# Fitting a minibinder to a Roseobacter iron-sulfur protein

A methionine on a helix, just past a cysteine-bearing loop, marked this site on a 4Fe-4S dicluster domain-containing protein from Roseobacter. A 66-residue minibinder faced it with a sheet and a helix. The structures were predicted, and every verdict on binding was computed from them rather than measured.

Target: MTLVITSACIDVKDGICTTSCPVDCIYEGESMYYIHPTECIECGMCESICPVDAIRYDDEVGEEEQAFVALNDAAFRDADGRMAEPGGWKKGDAPVKDPPDLLGLVQPKTSAVG

Starting binder: GIYFEEFRRDKYGNLYEIRTYEINGRYFREVLDLNRGRVVVPRVRLSKSFFRRIIRRLRRRYGIRQ

Here is the predicted structure of the unmutated complex.
């Protein structure tokens, strides 16, 4: 079980959630923050303080946001698919690269339904 | 008031206590590092509605222990 940062964080990157993480598992990325899925201890403090309500428990993420469960995982995988173990985020660290699939999730949908 | 605690371990074995509680109509959450005996995430004040959401979740996940 983990917490997951969802679409409301994209291009907002408020960052206050990082101050609430006892294990420093919330990493600044290029377009949003990402929560490392195996470093997270599910304390929930980041959900409590996010000003844009972007953070959810992975079992409480709505169907439209389910892809973000995978994106928070993918942000920590290298080109070989291996999970990185960065060991905690510190302010000033190089941003984590956005996973490639992020762009597909923010593209405008066709308004074919009336 | 209502007082709920949870325990978590990180991958290094450190033990944390997450406290969620009400005092005099105000609602709070905080995290302690039990190995070092100190608060590691300062107390955050919660809205009543958010507090009730947390308590409902905790009762559902851990059964009726509180």
């Amino acid at each position: 079980m983990t917490l997951v940062i969802t679409s409301a964080c994209i291009d907002v990157k408020d960052g206050i959630c990082t101050t609430s993480c006892p294990v420093d598992c919330i990493y600044e990325g290029e377009s949003m923050y990402y929560i490392h899925p195996t470093e997270c201890i599910e304390c929930g403090m980041c959900e409590s303080i996010c000003p844009v309500d972007a953070i959810r428990y992975d079992d409480e993420v709505g169907e439209e946001e389910q892809a973000f469960v995978a994106l928070n995982d993918a942000a920590f995988r290298d080109a070989d698919g291996r999970m990185a173990e960065p060991g905690g985020w510190k302010k000033g660290d190089a941003p984590v690269k956005d996973p490639p699939d992020l762009l597909g999730l923010v593209q405008p949908k066709t308004s074919a339904v009336g | 008031g209502i007082y709920f605690e949870e325990f978590r371990r990180d991958k290094y074995g450190n033990l944390y206590e997450i406290r969620t509680y009400e005092i005099n109509g105000r609602y709070f959450r905080e995290v302690l590092d039990l190995n070092r005996g100190r608060v590691v995430v300062p107390r955050v004040r919660l809205s009543k509605s958010f507090f009730r959401r947390i308590i409902r979740r905790l009762r559902r996940r851990y059964g009726i222990r509180q």

## 1. Lys48Arg and Phe50Leu

In this binder, Lys48Arg with Phe50Leu did not alter predicted binding. Both sat on the binder's helix, where position 48 had no lasting contact. Phe50 had rested against the target's Glu47 and Ser48, while the smaller leucine reached only Ser48. Neither mutation was kept.

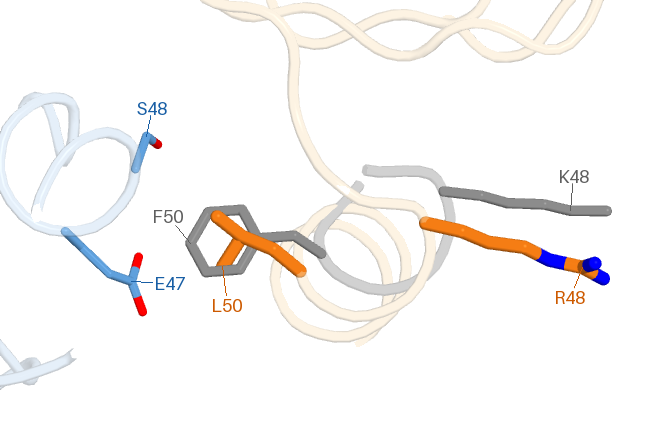
Phe50Leu and Lys48Arg near target Glu47 and Ser48, with old side chains gray, new ones orange and target residues blue. Each close-up shows one of several predicted models, with close polar atoms joined by dashes; the description keeps to bonds found in a majority of the models.

## 2. Arg8Leu, Glu30Lys and Phe50Val

Under Arg8Leu, Glu30Lys and Phe50Val, modelled binding was essentially unaffected. On the first strand, Leu8 traded arginine's hydrogen bonds to the target's Ile41 and Glu42 backbone for nonpolar contact with Ile41 and Cys43, perhaps an even exchange. Lys30 and Val50 only grazed the target. The starting design stayed.

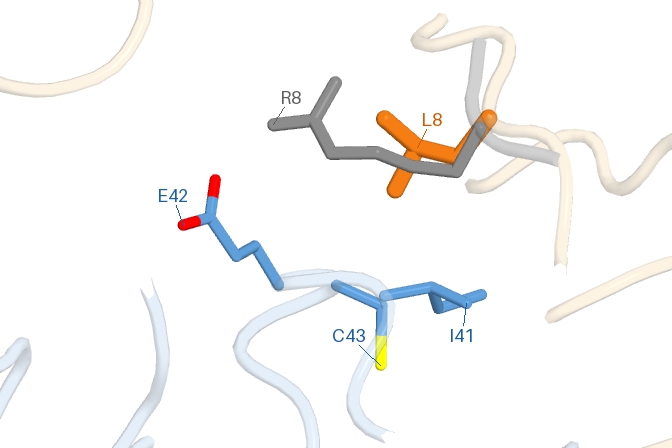
Arg8Leu beside target Ile41, Glu42 and Cys43.

## 3. Tyr12Leu, Arg29Val and Arg61Met

Introducing Tyr12Leu, Arg29Val and Arg61Met brought a steep decline in predicted binding, and the binder could not be placed reliably. Arg29, on the third strand, had hydrogen-bonded to the target's Cys43 backbone, which valine's side chain cannot do. Arg61 had touched target Met1 and Tyr57, and Tyr12 was peripheral. No single mutation could be blamed.

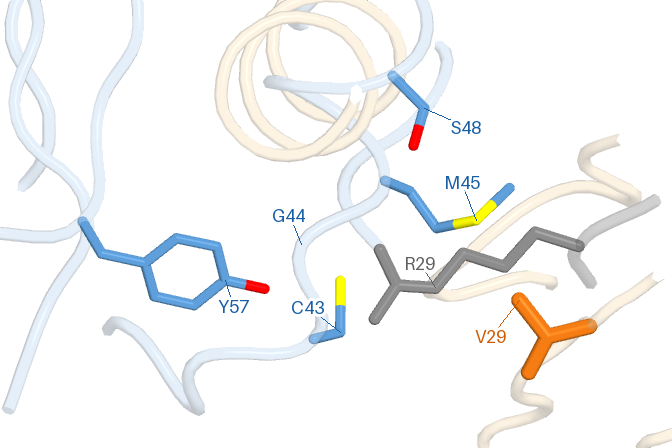
Arg29Val laid onto the earlier pose, near target Cys43, Gly44 and Met45.

## 4. Arg8Phe

The Arg8Phe variant was predicted to bind less strongly than the best design so far, and its placement was uncertain. Phenylalanine could not supply arginine's hydrogen bonds to the target backbone. Leucine had lacked them too, so the rigid ring's fit may have been the problem.

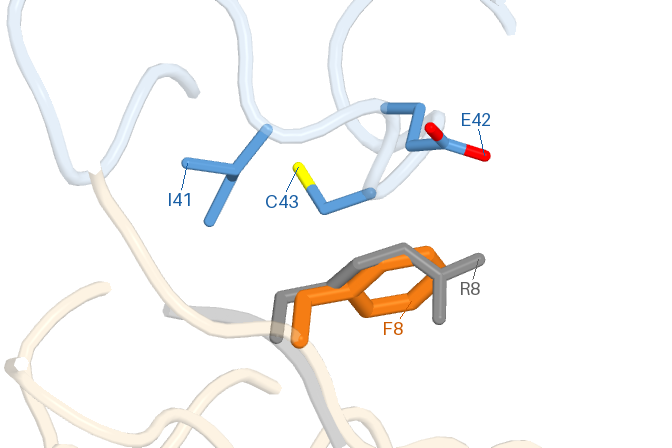
Arg8Phe near target Ile41, Glu42 and Cys43.

## 5. Val31Leu

Predicted affinity after Val31Leu improved. This third-strand valine had touched the target's Pro22 and Met45, and the longer leucine also reached Cys43, probably filling the nonpolar patch better. Binder Val40 gained contact with Pro22, though Arg29 lost its hydrogen bond to Cys43. This became the best design so far.

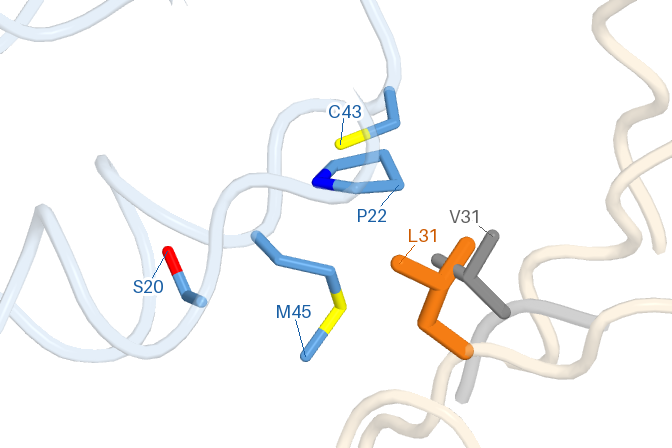
Val31Leu among target Pro22, Cys43 and Met45.

## 6. Phe50Leu and Arg65Pro

Carrying Phe50Leu and Arg65Pro, the binder outperformed the best design so far in the predictions. This time Leu50 held both the target's Glu47 and Ser48, and the binder's Leu46 settled against Ser48. Pro65, in the tail, stayed clear of the target. Both mutations were carried forward, their separate shares unknown.

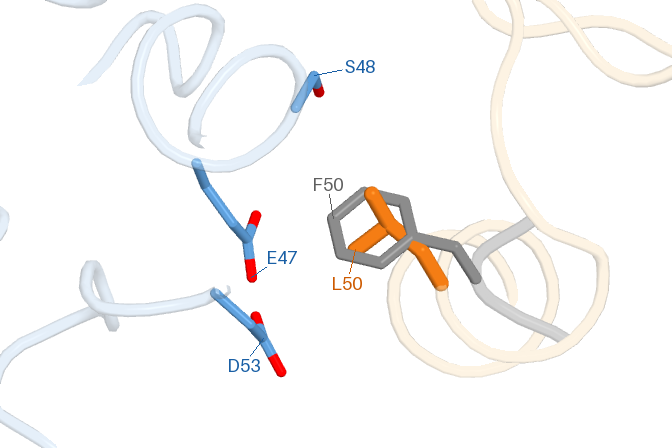
Phe50Leu near target Glu47, Ser48 and Asp53.

## 7. Arg9Glu, Arg57Ile and Arg61Trp

Together, Arg9Glu, Arg57Ile and Arg61Trp reduced predicted binding. On the helix, Ile57 still touched the target's Tyr57 but gave up arginine's salt bridges to Glu47 and Glu60. Trp61 added contact with target Met1, and Glu9 remained marginal. Removing positive charge opposite an acidic surface plausibly hurt, despite new salt bridges from binder Arg56 and Arg60.

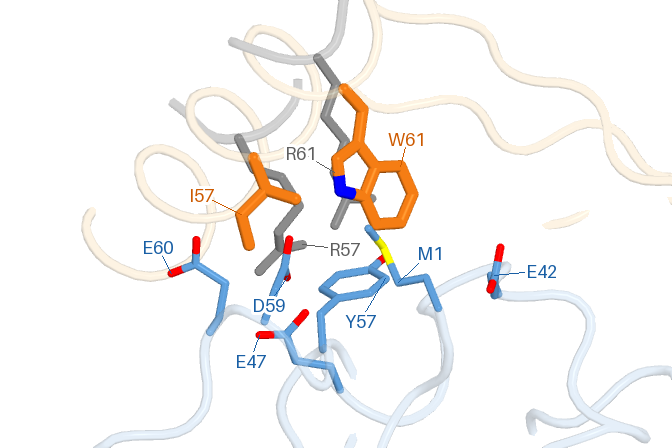
Arg57Ile and Arg61Trp near target Met1, Glu47, Tyr57 and Glu60.

## 8. Leu31Val, Leu50Met and Pro65Arg

Under Leu31Val, Leu50Met and Pro65Arg, computed binding was far worse. Val31 kept the target's Met45 but lost Pro22 and Cys43. Met50 preserved leucine's contacts, and Arg65 had no lasting ones. That pointed toward position 31, without isolating it.

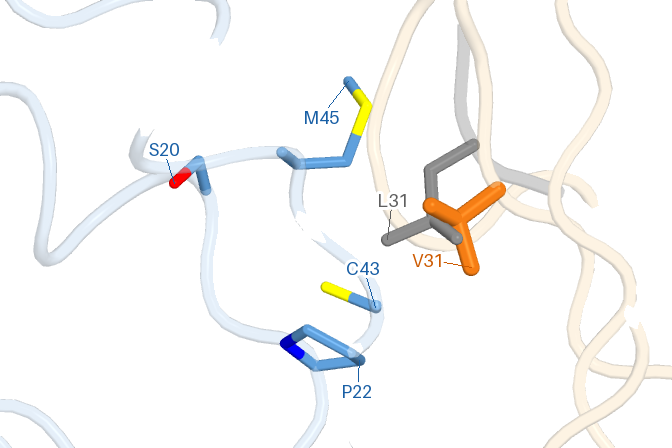
Leu31Val near target Pro22, Cys43 and Met45.

## 9. Arg29Phe

Arg29Phe alone produced a large decline in predicted binding. By now, Arg29 hydrogen-bonded to the target's Gly44 backbone and Ser48 while lying against Met45. Phenylalanine kept only Met45, and the binder shifted, pulling Leu31 off that methionine. The arginine's polar tip seemed to hold the sheet in position.

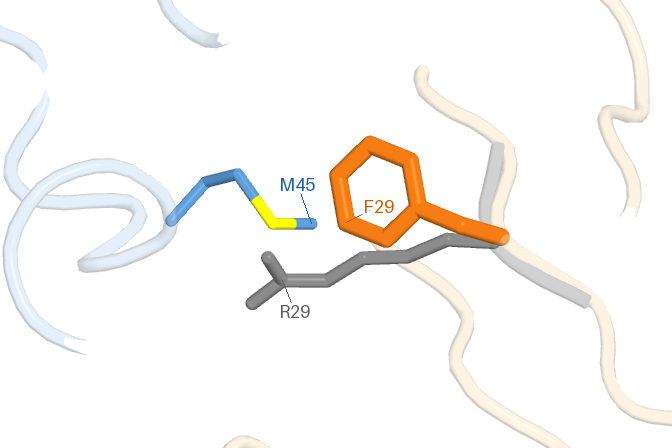
Arg29Phe beside target Met45, with the old binder laid onto the new pose.

## 10. Leu31Val

The variant with only Leu31Val was predicted to bind much less strongly than the best design so far. Valine still touched the target's Pro22, Cys43 and Met45, though binder Val40 lost Pro22. The contacts hardly explained so large a drop; the shorter side chain may have fitted more loosely.

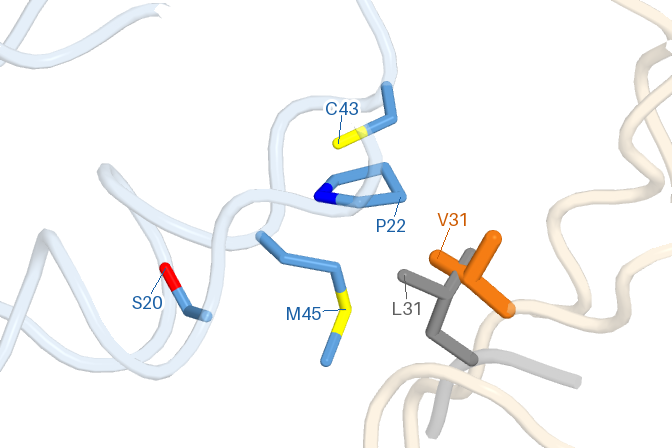
Leu31Val among target Ser20, Pro22, Cys43 and Met45.

## 11. Arg8Lys and Arg53Lys

Computed affinity after Arg8Lys and Arg53Lys was reduced. Lys8 lost the backbone hydrogen bonds and merely brushed the target's Ile41 to Cys43. On the helix, Lys53 kept a salt bridge to target Glu47 but lost the one to Asp53. Charge alone seemed insufficient, perhaps because arginine's broad tip can engage more partners.

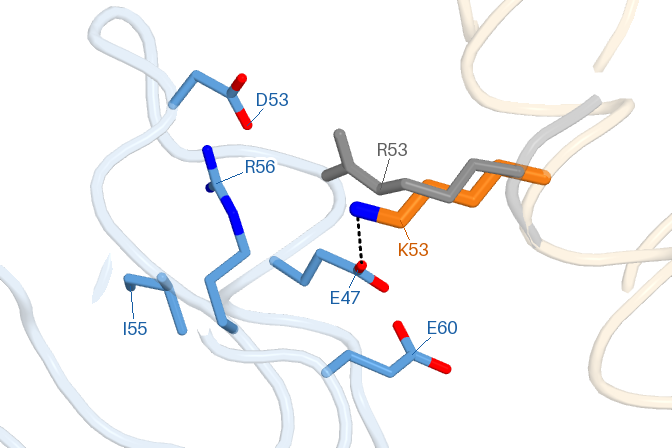
Arg53Lys near target Glu47, Asp53 and Arg56.

## 12. Leu46Lys

With Leu46Lys, the binder fell far short of the best design so far in modelled binding. Leu46, in the loop before the helix, had leaned on the target's Ser48, and lysine made no lasting contact. The leucine may also have braced the binder's own fold.

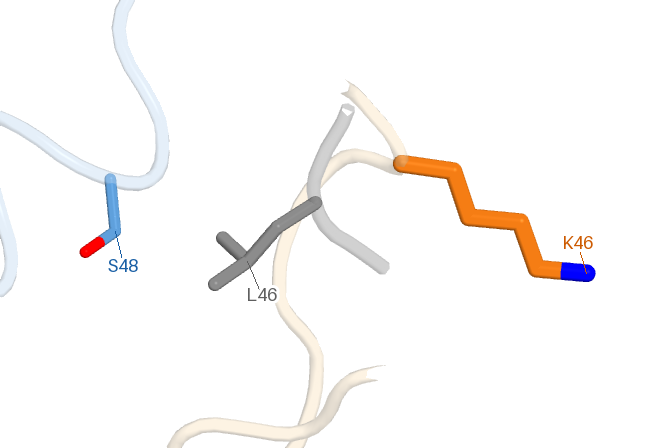
Leu46Lys near target Ser48.

## 13. Ile23Leu, Asn35Ser and Ile64Leu

In this binder, Ile23Leu, Asn35Ser and Ile64Leu boosted predicted binding. Position 23 lay on the second strand and the others in loops. None held on to the target before or after, so contacts did not explain the gain. All three were carried forward.

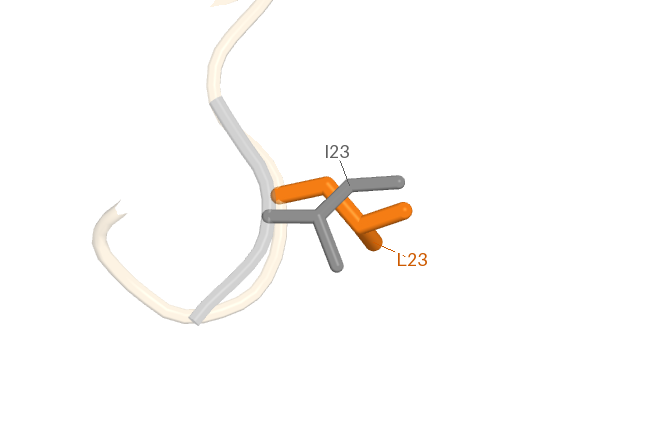
Ile23Leu, with no target residue close enough to draw.

## 14. Arg29Tyr and Arg53Lys

Under Arg29Tyr and Arg53Lys, predicted binding was worse. Tyr29 kept the target's Met45 but lost the hydrogen bonds to Gly44 and Ser48. Lys53 abandoned its salt bridges for the target's Ser48 backbone. The binder shifted, as it had with Phe29, and Leu31 left target Cys43 and Met45.

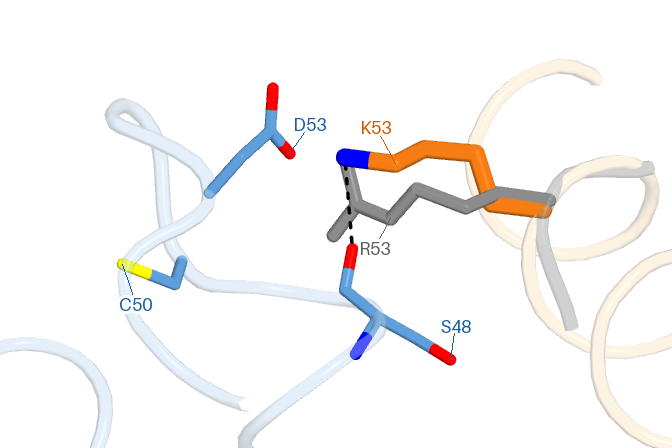
Arg53Lys near target Ser48, Cys50 and Asp53, with the old binder laid onto the new pose.

## 15. Leu31Tyr

Introducing Leu31Tyr gave a sharp decline in modelled binding. Tyrosine touched the same target residues as leucine, but binder Val40 lost the target's Pro22 and Val41 lost Met45. The bulky ring may have crowded its neighbors off the patch.

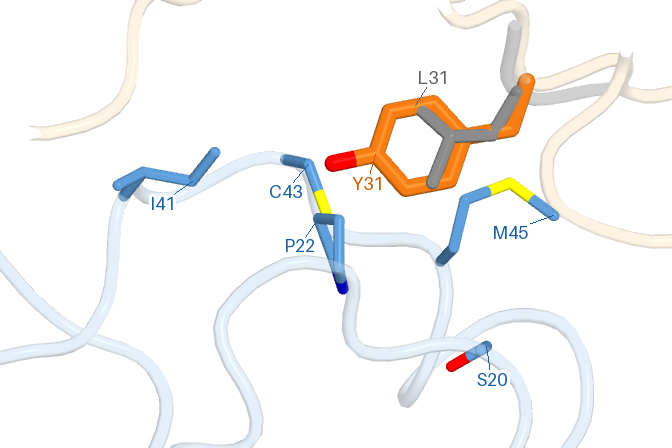
Leu31Tyr among target Pro22, Cys43 and Met45.

## 16. Ile18Leu and Arg29Met

The variant with Ile18Leu and Arg29Met was expected to bind far less strongly than the best design so far. Leu18, on the second strand, kept its contact with the target's Cys43. Met29 lay against target Met45 without arginine's hydrogen bonds, making it the likelier cause.

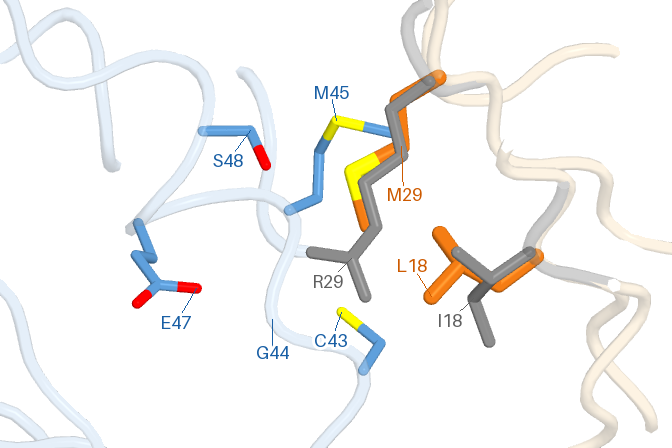
Arg29Met and Ile18Leu near target Cys43, Gly44, Met45 and Ser48.

## 17. Leu31Asp

Predicted affinity after Leu31Asp was reduced. Aspartate retained the target's Met45 but lost Pro22 and Cys43, as might be expected of a short, charged side chain on a nonpolar patch. The contacts did not explain why it cost less than valine or tyrosine had.

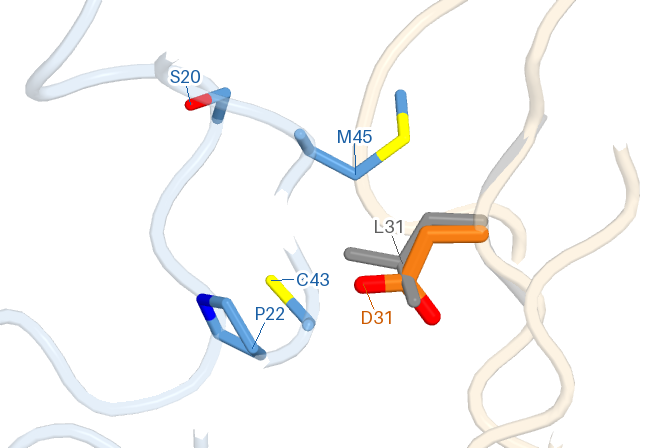
Leu31Asp near target Pro22, Cys43 and Met45.

## 18. Arg8His and Asp10Glu

Carrying Arg8His and Asp10Glu, the binder roughly matched the best design so far in predicted binding. His8 exchanged the backbone hydrogen bonds for contact with the target's Cys43. Further along the strand, the longer Glu10 rested on target Val23, and binder Tyr16 gained a hydrogen bond to Pro22's backbone, possibly compensating. Neither mutation was kept.

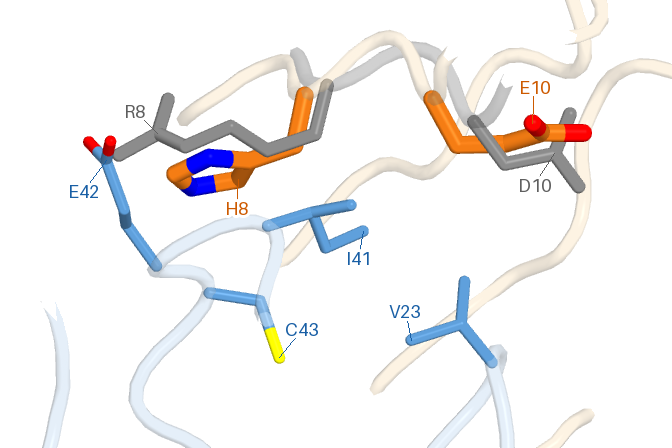
Arg8His and Asp10Glu near target Val23, Ile41 and Cys43.

## 19. Arg53Trp and Ile54Val

Together, Arg53Trp and Ile54Val reduced modelled binding. Trp53 hydrogen-bonded to the target's Glu60 but gave up the salt bridges to Glu47 and Asp53, while position 54 remained marginal. The lost charge pairing probably outweighed any relief from no longer placing a positive charge near target Arg56.

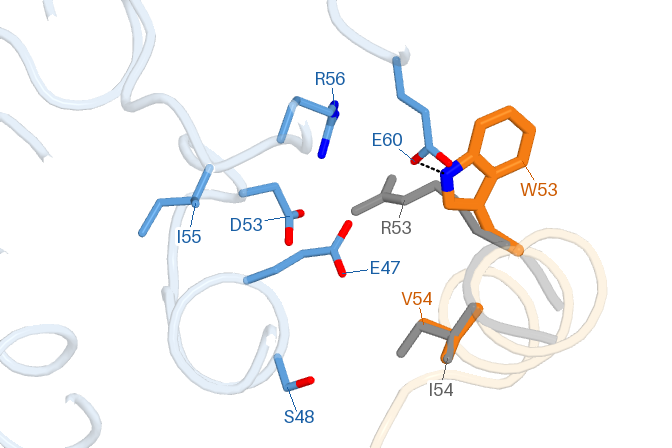
Arg53Trp and Ile54Val near target Glu47, Asp53, Arg56 and Glu60.

## What this target wants

Design 13 was the best overall, with a confidently modelled interface and far better predicted binding than the start. It carried Ile23Leu, Val31Leu, Asn35Ser, Phe50Leu, Ile64Leu and Arg65Pro.

Final binder: GIYFEEFRRDKYGNLYEIRTYELNGRYFRELLDLSRGRVVVPRVRLSKSLFRRIIRRLRRRYGLPQ

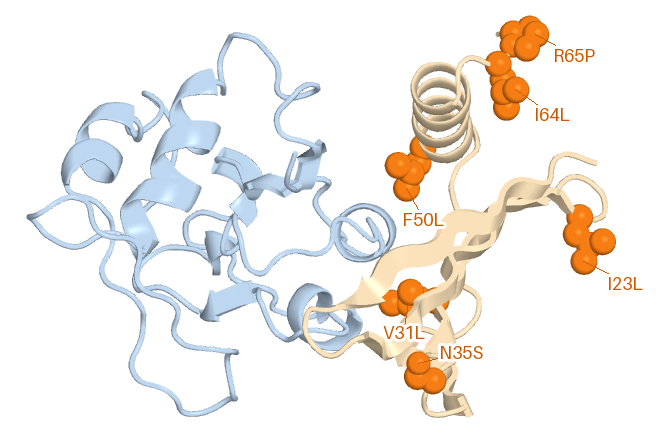
The final complex, with the target pale blue, the binder pale orange and side chains that differ from the start as orange spheres.

The predictions favored a snug nonpolar cover over the target's Pro22, Cys43 and Met45. Binder position 31 did best as leucine, surrounded by Tyr16, Ile18, Val40 and Val41, while smaller, bulkier and charged replacements all lost ground. Leucines at 46 and 50 covered the target's Ser48, with 50 apparently the more forgiving.

Around that patch, the predictions favored arginines. Binder Arg29 hydrogen-bonded to target Gly44 and Ser48, and every design replacing it fared worse. Arg53, Arg57 and Arg60 paired with the target's acidic Glu47, Asp53 and Glu60, although 53 and 57 were only mutated in combinations and 60 was never varied. Position 8 was looser, tolerating leucine or histidine alongside other mutations.

The changes to avoid, by these predictions, were aromatic or nonpolar residues at 29, phenylalanine at 8, lysine at 46, and probably anything that stripped salt bridges from the binder's helix.